# Fitting a nanobody to a DUF6881 protein

How can a binder cover hydrophobic side chains while satisfying the carboxylates scattered among them? This site on the DUF6881 domain-containing protein of Melghirimyces algeriensis mixes the two: burying hydrocarbon is favorable, but stripping water from an unpartnered charge is costly.

Target sequence: MRYILCHWIQEDLDEPVKIYSEVDEEGHELRKVEVYRDGTADYATQEVAVGQAGLALILFPSIEEINMDSETVAEEISPAEFKNIWKKYVG

Starting nanobody: QVQLQESGGGLVQPGGSLRLSCAASGLSTDYPNWSWYRQAPGKERELVATTHYLRTGGQYADSVKGRFTISRDNAKNTVSLQMNSLKPEDTAVYYCNLRPVTSESSEEYWGQGTQVTVSS

Co-folded model of the target and the binder:
């Protein structure tokens, strides 16, 4: 299991500023939290999608591949950090 | 070389529906970012809808939320915009936009546009 924080660098839309992802060993995103500039969040699992969130339809890229995009900066985070974010926004 | 072609524009009555499509040729990225823009006469081009390869959902301008739906088919390298409950204010030329993420490119690609006219 990998846990990824992607920071969104954006200027013009009310899009998420942070995306937290739980990704399995095969590259499937299992859970996601999308955090907006106003501090609200949307989330998704394989069974539930809340707000504008939805799991990625592709195999999740490497951190290096995400970092080729000038609009995003990604880093790996601990399982505990993801668990705290999930508890904060989802419950 | 990437080229984009829009289709599906036309004349409709208020309250009607249209579905725009955009097909890319020459695309060789796993990480396309798709958007739809529109430009009415005498106005600046505005973002209507966008989607990102890390997300399933779209983001929409407030003026179209709940009426428009962006979707993509990665196998066919196409993006679509389903436009429902159309209003005269939706009249514009609609452009698809593709920003592929590759180690070699930071370029955007634009279609030539398709006219949408909503008139009673």
């Amino acid at each position: 299991m990998r846990y990824i924080l992607c920071h969104w660098i954006q200027e013009d839309l009310d899009e998420p500023v942070k995306i937290y992802s739980e990704v399995d060993e095969e590259g499937h995103e299992l859970r996601k939290v999308e955090v907006y500039r106003d501090g609200t969040a949307d989330y998704a699992t394989q069974e539930v999608a809340v707000g504008q969130a939805g799991l990625a339809l592709i195999l999740f890229p490497s951190i290096e591949e995400i970092n080729m995009d000038s609009e995003t900066v990604a880093e790996e985070i601990s399982p505990a950090e993801f668990k705290n974010i999930w508890k904060k926004y989802v419950g | 070389q990437v080229q984009l072609q829009e289709s599906g524009g036309g004349l409709v009555q208020p309250g009607g529906s249209l579905r725009l499509s955009c097909a890319a040729s020459g695309l060789s990225t796993d990480y396309p970012n798709w958007s739809w823009y529109r430009q009415a006469p005498g106005k600046e081009r505005e973002l209507v809808a966008t989607t990102h390869y890390l997300r399933t959902g779209g983001q929409y301008a407030d003026s179209v939320k709940g009426r428009f739906t962006i979707s993509r088919d990665n196998a066919k390298n196409t993006v679509s915009l389903q436009m429902n409950s159309l209003k005269p204010e939706d009249t514009a030329v609609y452009y698809c936009n593709l920003r592929p993420v590759t180690s070699e490119s930071s370029e955007e690609y634009w279609g030539q546009g398709t006219q949408v006219t909503v008139s009673s």

All structures and binding changes here are computed predictions, not laboratory measurements. Numbering runs sequentially along each chain, not by an antibody scheme. Each candidate mutates the incumbent, the best nanobody so far, and is compared with it. Residues are the binder's unless marked as the target's.

## 1. Y53R

Problem: Tyr53 in CDR2 rests against target Ile58 and Pro61. What does Y53R do?

Solution: Predicted affinity decreases, and the candidate cannot be placed reliably, so the starting design stays. Although the target is acidic, these two neighbors are nonpolar and probably suit a ring better than a charge.

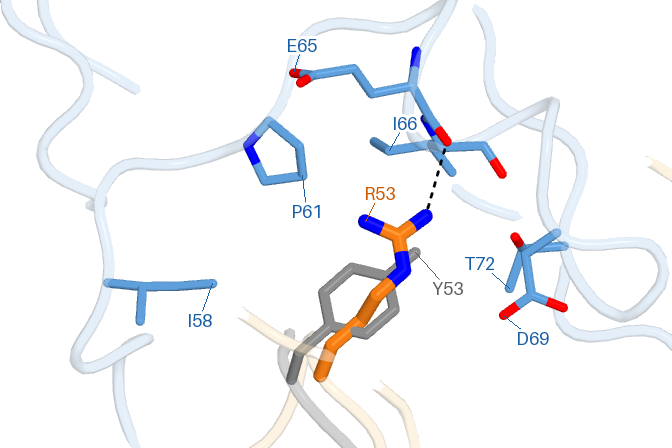
Y53R near target Ile58, Pro61 and Glu65, with the old side chain gray, the new one orange and target residues blue. Each close-up shows one of several predicted models, with close polar atoms joined by dashes; the description keeps to bonds found in a majority of the models.

## 2. Y31N, N33K, R99E

Problem: In CDR1, Tyr31 contacts target Ile58 and Pro61 and hydrogen-bonds to target Glu65, while Asn33 grazes target Asp69. Arg99 in CDR3 forms salt bridges with target Asp69 and Glu71. How do Y31N, N33K and R99E fare?

Solution: This is a poorer predicted binder, with no dependable geometry. Placing glutamate beside two carboxylates plausibly causes repulsion, though the other mutations may contribute.

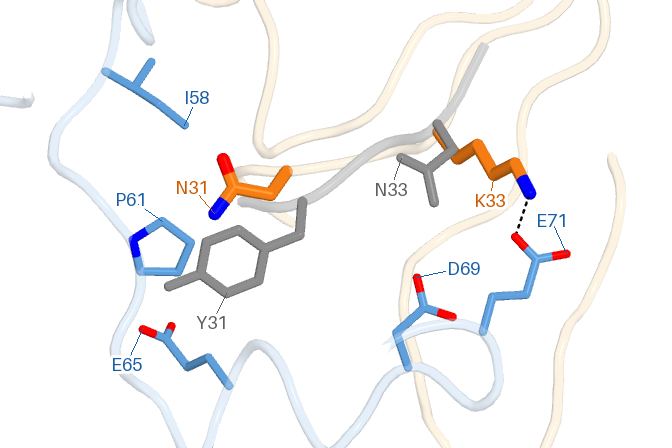
Y31N and N33K near target Ile58, Pro61, Glu65 and Asp69.

## 3. G57S, V101I, S105G

Problem: Gly57 in CDR2 brushes target Gln52. In CDR3, Val101 meets target Met68 and Asp69, and Ser105 has no lasting partner. What follows from G57S, V101I and S105G?

Solution: Predicted binding is stronger, and this candidate becomes the incumbent. Ser57 hydrogen-bonds to the backbone and side chain of target Gln52, Ile101 keeps valine's partners, and Gly105 skims target Met68.

Elsewhere, Arg55 gains a hydrogen bond to target Tyr36 and Gln59 reaches target Leu13. Thr56 loses its hydrogen bond to the target's Leu55 backbone, and Ser103 loosens from target Met68. The serine's new bonds may explain the gain, but no mutation is tested alone.

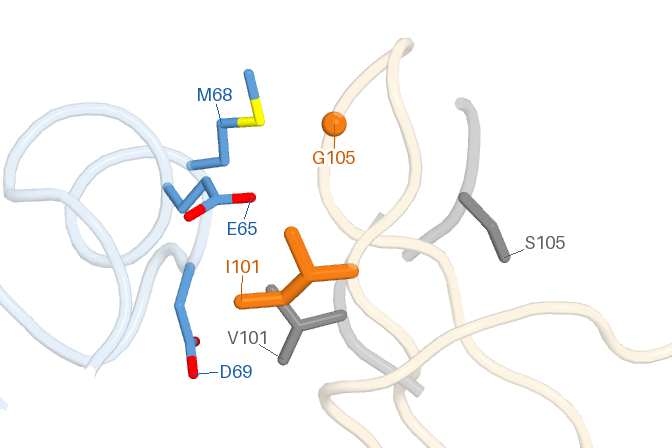
V101I and S105G near target Glu65, Met68 and Asp69.

## 4. H52M, Y53W, G105Y

Problem: His52 in CDR2 touches target Trp8 and hydrogen-bonds to target Asp69. Tyr53 covers target Ile58 and Pro61, and Gly105 skims target Met68. What happens with H52M, Y53W and G105Y?

Solution: Predicted affinity decreases sharply, leaving the arrangement uncertain. Methionine cannot replace histidine's hydrogen bond, and the added aromatic bulk may crowd the interface.

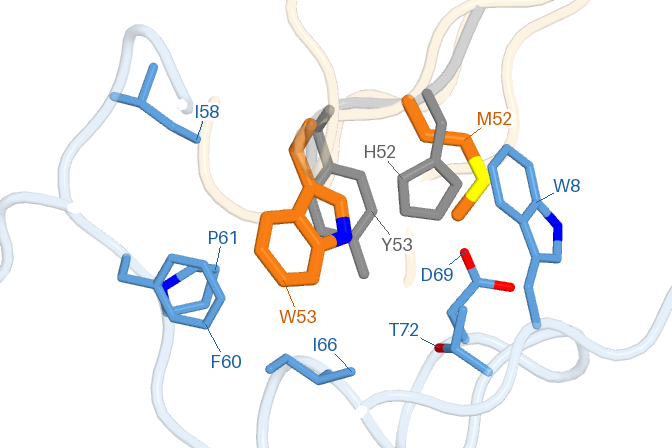
H52M and Y53W near target Trp8, Ile58, Pro61 and Asp69.

## 5. Y31K, G58E, S103A

Problem: Tyr31 lies against target Ile58, Pro61 and Glu65. Gly58 in CDR2 lacks a steady partner, and Ser103 just reaches target Met68. How do Y31K, G58E and S103A compare?

Solution: Predicted binding is much weaker, and no trustworthy complex emerges. Lysine could in principle pair with target Glu65, but probably replaces the ring's broad surface poorly. Glu58 also adds negative charge near an acidic target.

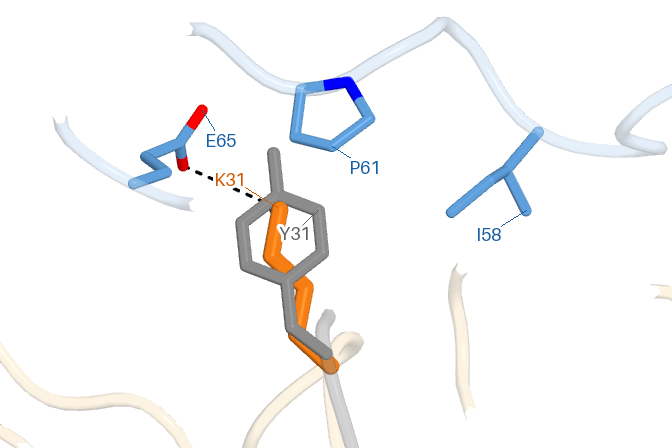
Y31K near target Ile58, Pro61 and Glu65.

## 6. I101P, G105A, S106V

Problem: Ile101 contacts target Met68 and Asp69. Gly105 and Ser106 brush that methionine, Ser106 also grazing target Asp69 and Ser70. What do I101P, G105A and S106V do in CDR3?

Solution: They make a far poorer predicted binder whose contacts are unresolved. Proline restricts the backbone, as does replacing glycine, so the loop may change shape.

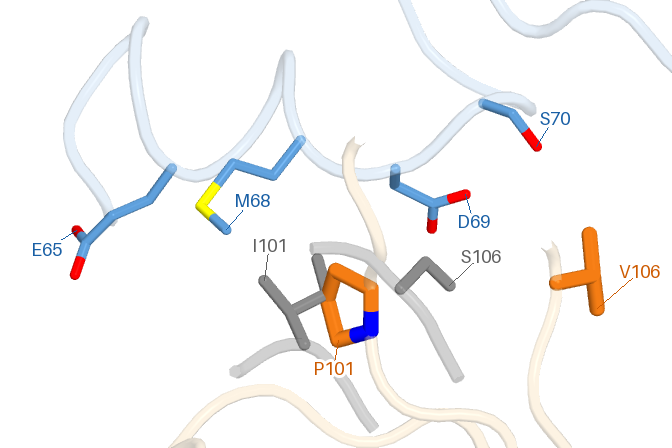
I101P and S106V near target Met68, Asp69 and Ser70.

## 7. L54F, S57T, R99H

Problem: Leu54 in CDR2 nestles among target Trp8, Phe60, Pro61 and Ile66, its backbone hydrogen-bonding to target Lys32. Ser57 bonds to target Gln52, and Arg99 pairs with target Glu71. What is the effect of L54F, S57T and R99H?

Solution: Predicted affinity decreases greatly, without a reliable placement. Phenylalanine may overfill the pocket, and mostly neutral histidine is unlikely to keep the salt bridge.

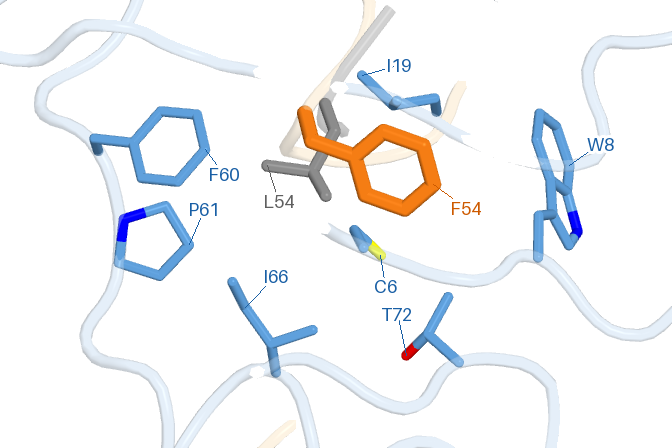
L54F among target Trp8, Phe60, Pro61 and Ile66.

## 8. Y31R, S57I, G58T

Problem: Tyr31 and Ser57 hydrogen-bond to target Glu65 and Gln52 respectively, while Gly58 has no regular contact. Where do Y31R, S57I and G58T lead?

Solution: Predicted binding is far weaker, and the orientation is doubtful. Losing the ring and the hydroxyl at 57 could both matter, as could constraining position 58.

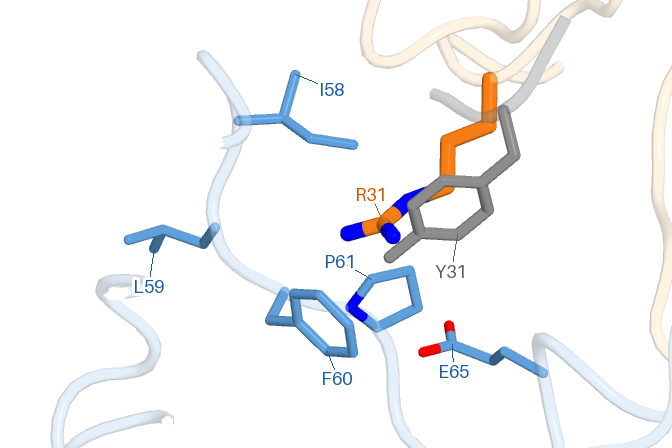
Y31R, overlaid on the earlier design's pose, near target Ile58, Pro61 and Glu65.

## 9. D30L, L54Y, S57W

Problem: Asp30 in CDR1 grazes target Ile58, Leu54 occupies the hydrophobic pocket, and Ser57 engages target Gln52. What comes of D30L, L54Y and S57W?

Solution: The candidate is a much poorer predicted binder, with no credible fit. Large rings at 54 and 57 may keep CDR2 from seating.

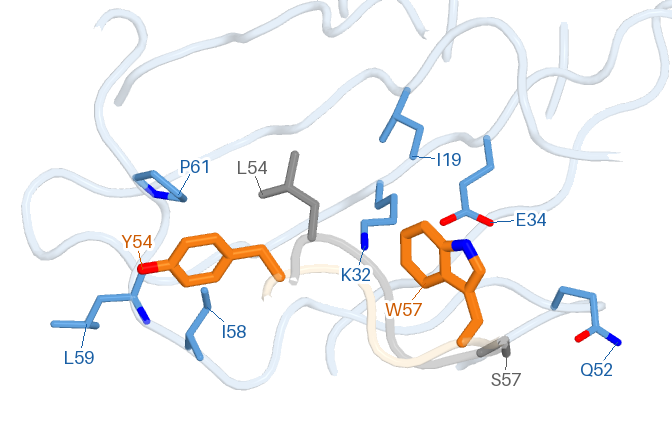
L54Y and S57W, overlaid on the earlier design's pose, near target Ile19, Lys32, Gln52 and Pro61.

## 10. I101F, T102I, S103N

Problem: Ile101 leans on target Met68 and Asp69, while Thr102 and Ser103 only skim that methionine. How do I101F, T102I and S103N perform?

Solution: Predicted affinity decreases steeply. Extra bulk may fit poorly against the target's helix, but there are no dependable contacts to confirm this.

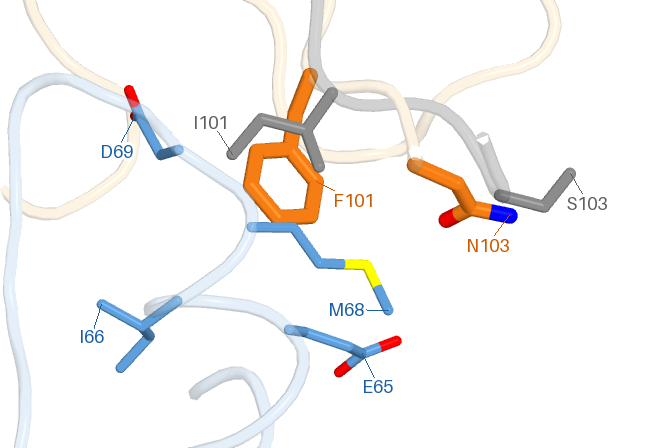
I101F and S103N near target Ile66, Met68 and Asp69.

## 11. Y31L, L54F, I101H

Problem: Tyr31 and Leu54 both contact the patch around target Pro61, and Ile101 meets target Met68 and Asp69. What do Y31L, L54F and I101H yield?

Solution: Predicted binding is much weaker, and the complex is ill defined. Phe54 again accompanies a loss, but with contacts altered in every CDR, its share is unknown.

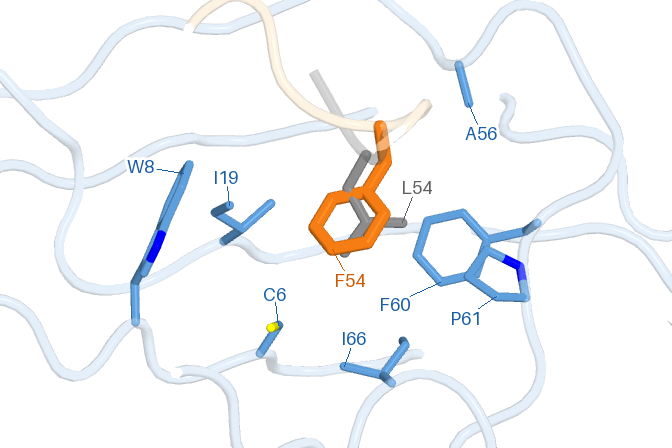
L54F near target Trp8, Ile19, Phe60 and Pro61.

## 12. L54Y

Problem: Leu54 sits among target Trp8, Phe60, Pro61 and Ile66. What does L54Y do alone?

Solution: Predicted affinity decreases markedly, and no convincing pose remains. The pocket probably cannot accommodate tyrosine's long, rigid ring or satisfy its hydroxyl. This mutation could suffice to explain candidate 9.

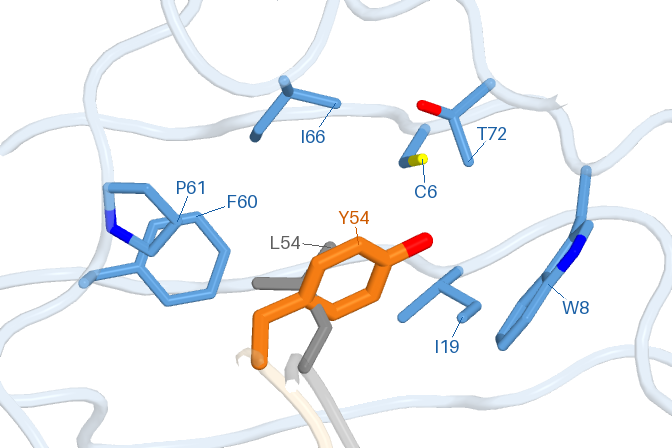
L54Y among target Trp8, Phe60, Pro61 and Ile66.

## 13. T50L, R55I, R99H

Problem: In CDR2, Thr50 touches target Leu13. Arg55 lies along target Pro16 and Ile19, forming a salt bridge with target Glu34 and a hydrogen bond with target Tyr36. Arg99 pairs with target Glu71. What about T50L, R55I and R99H?

Solution: The result is a far poorer predicted binder of uncertain placement. Removing both arginines likely leaves target carboxylates unpartnered.

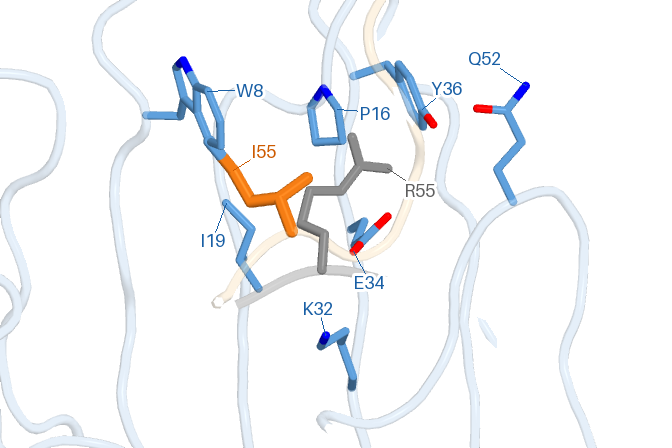
R55I near target Pro16, Ile19, Glu34 and Tyr36.

## 14. I101H

Problem: Ile101 rests on target Met68 and Asp69. What does I101H do alone?

Solution: Predicted binding is weaker, though by less than in candidate 11. The new contacts cannot be established, but methionine plausibly prefers an aliphatic neighbor to a polar ring.

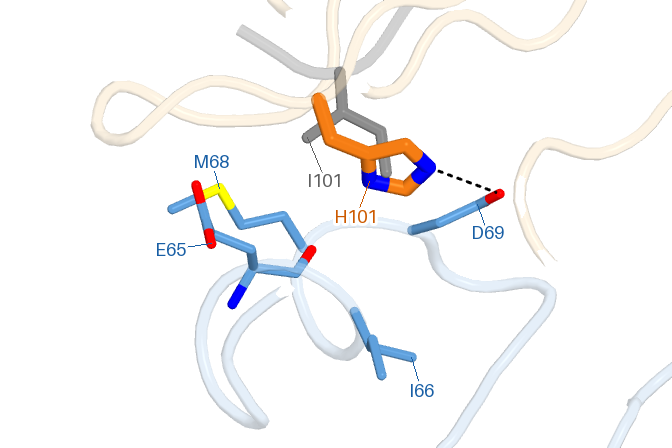
I101H near target Met68 and Asp69.

## 15. T56V

Problem: Thr56 in CDR2 contacts target Gly54 and Leu57. What happens when T56V exchanges its hydroxyl for a methyl?

Solution: Predicted affinity increases, and this candidate replaces candidate 3 as the incumbent. Val56 keeps the same partners. With threonine's hydrogen bond already gone, a similarly shaped nonpolar group is probably cheaper to bury.

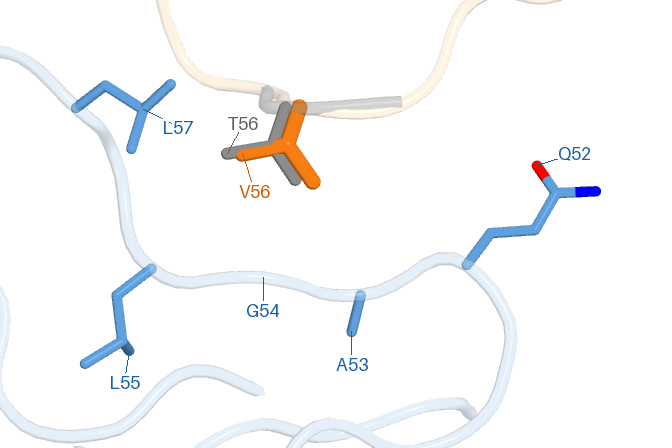
T56V near target Gly54, Leu55 and Leu57.

## 16. P100A, S106A, E108D

Problem: In CDR3, Pro100 and Glu108 make no persistent target contact, and Ser106 brushes target Met68. How do P100A, S106A and E108D fare?

Solution: This is a far better predicted binder, and all three mutations are kept. Ala106 settles against target Asp69, while Ala100 and Asp108 still lack steady partners. Tyr31 regains a hydrogen bond to target Glu65 that had lapsed. Target Asp69 loses its hydrogen bonds from binder Asn33 and His52 and its contact with binder Ile101. These shifts do not explain so large a gain; removing proline may let the loop sit more comfortably.

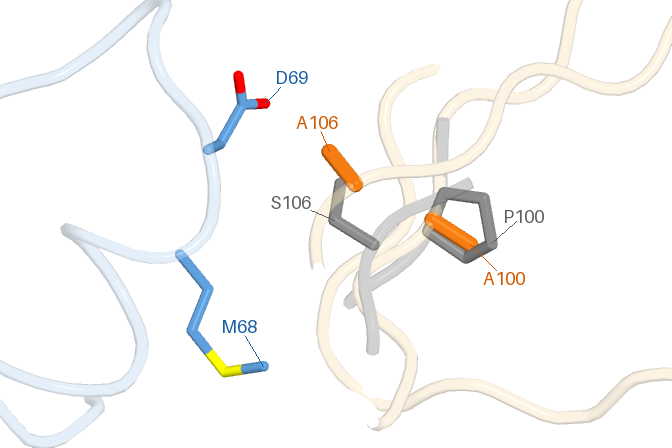
S106A and P100A with target Met68 and Asp69.

## What this target wants

Candidate 16 is the best overall, carrying T56V, G57S, P100A, V101I, S105G, S106A and E108D. Its predicted binding is far stronger than the starting design's, and its interface is modelled with moderate confidence.

Final nanobody: QVQLQESGGGLVQPGGSLRLSCAASGLSTDYPNWSWYRQAPGKERELVATTHYLRVSGQYADSVKGRFTISRDNAKNTVSLQMNSLKPEDTAVYYCNLRAITSEGAEDYWGQGTQVTVSS

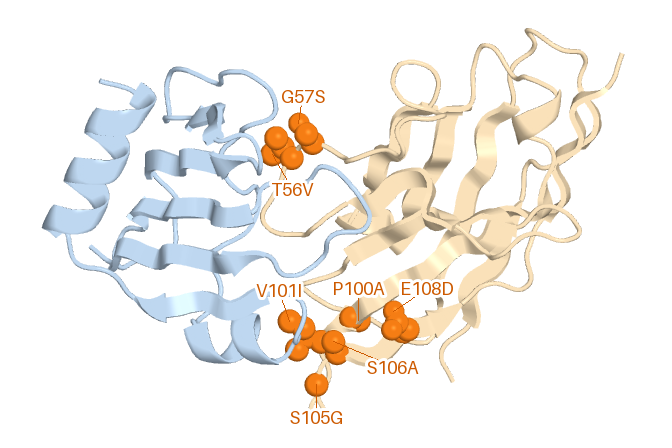
The final complex, with the target pale blue, the binder pale orange and side chains that differ from the start as orange spheres.

The predictions favor closely fitted hydrophobic contacts: Tyr53 over target Ile58 and Pro61, Leu54 against target Phe60 and Pro61, Val56 beside target Leu57, and Ile101 on target Met68. Single mutations support each choice.

Combined mutations suggest, less directly, keeping polar partners around them: Tyr31 for target Glu65, Arg55 for target Glu34, Ser57 for target Gln52, and Arg99 for target Asp69 and Glu71. Small residues at 100, 105 and 106 accompany the gains.

The predictions disfavor arginine at 53, tyrosine at 54 and histidine at 101. They probably also disfavor other rings at 54 or 101, and the loss of Tyr31 or either salt-bridging arginine.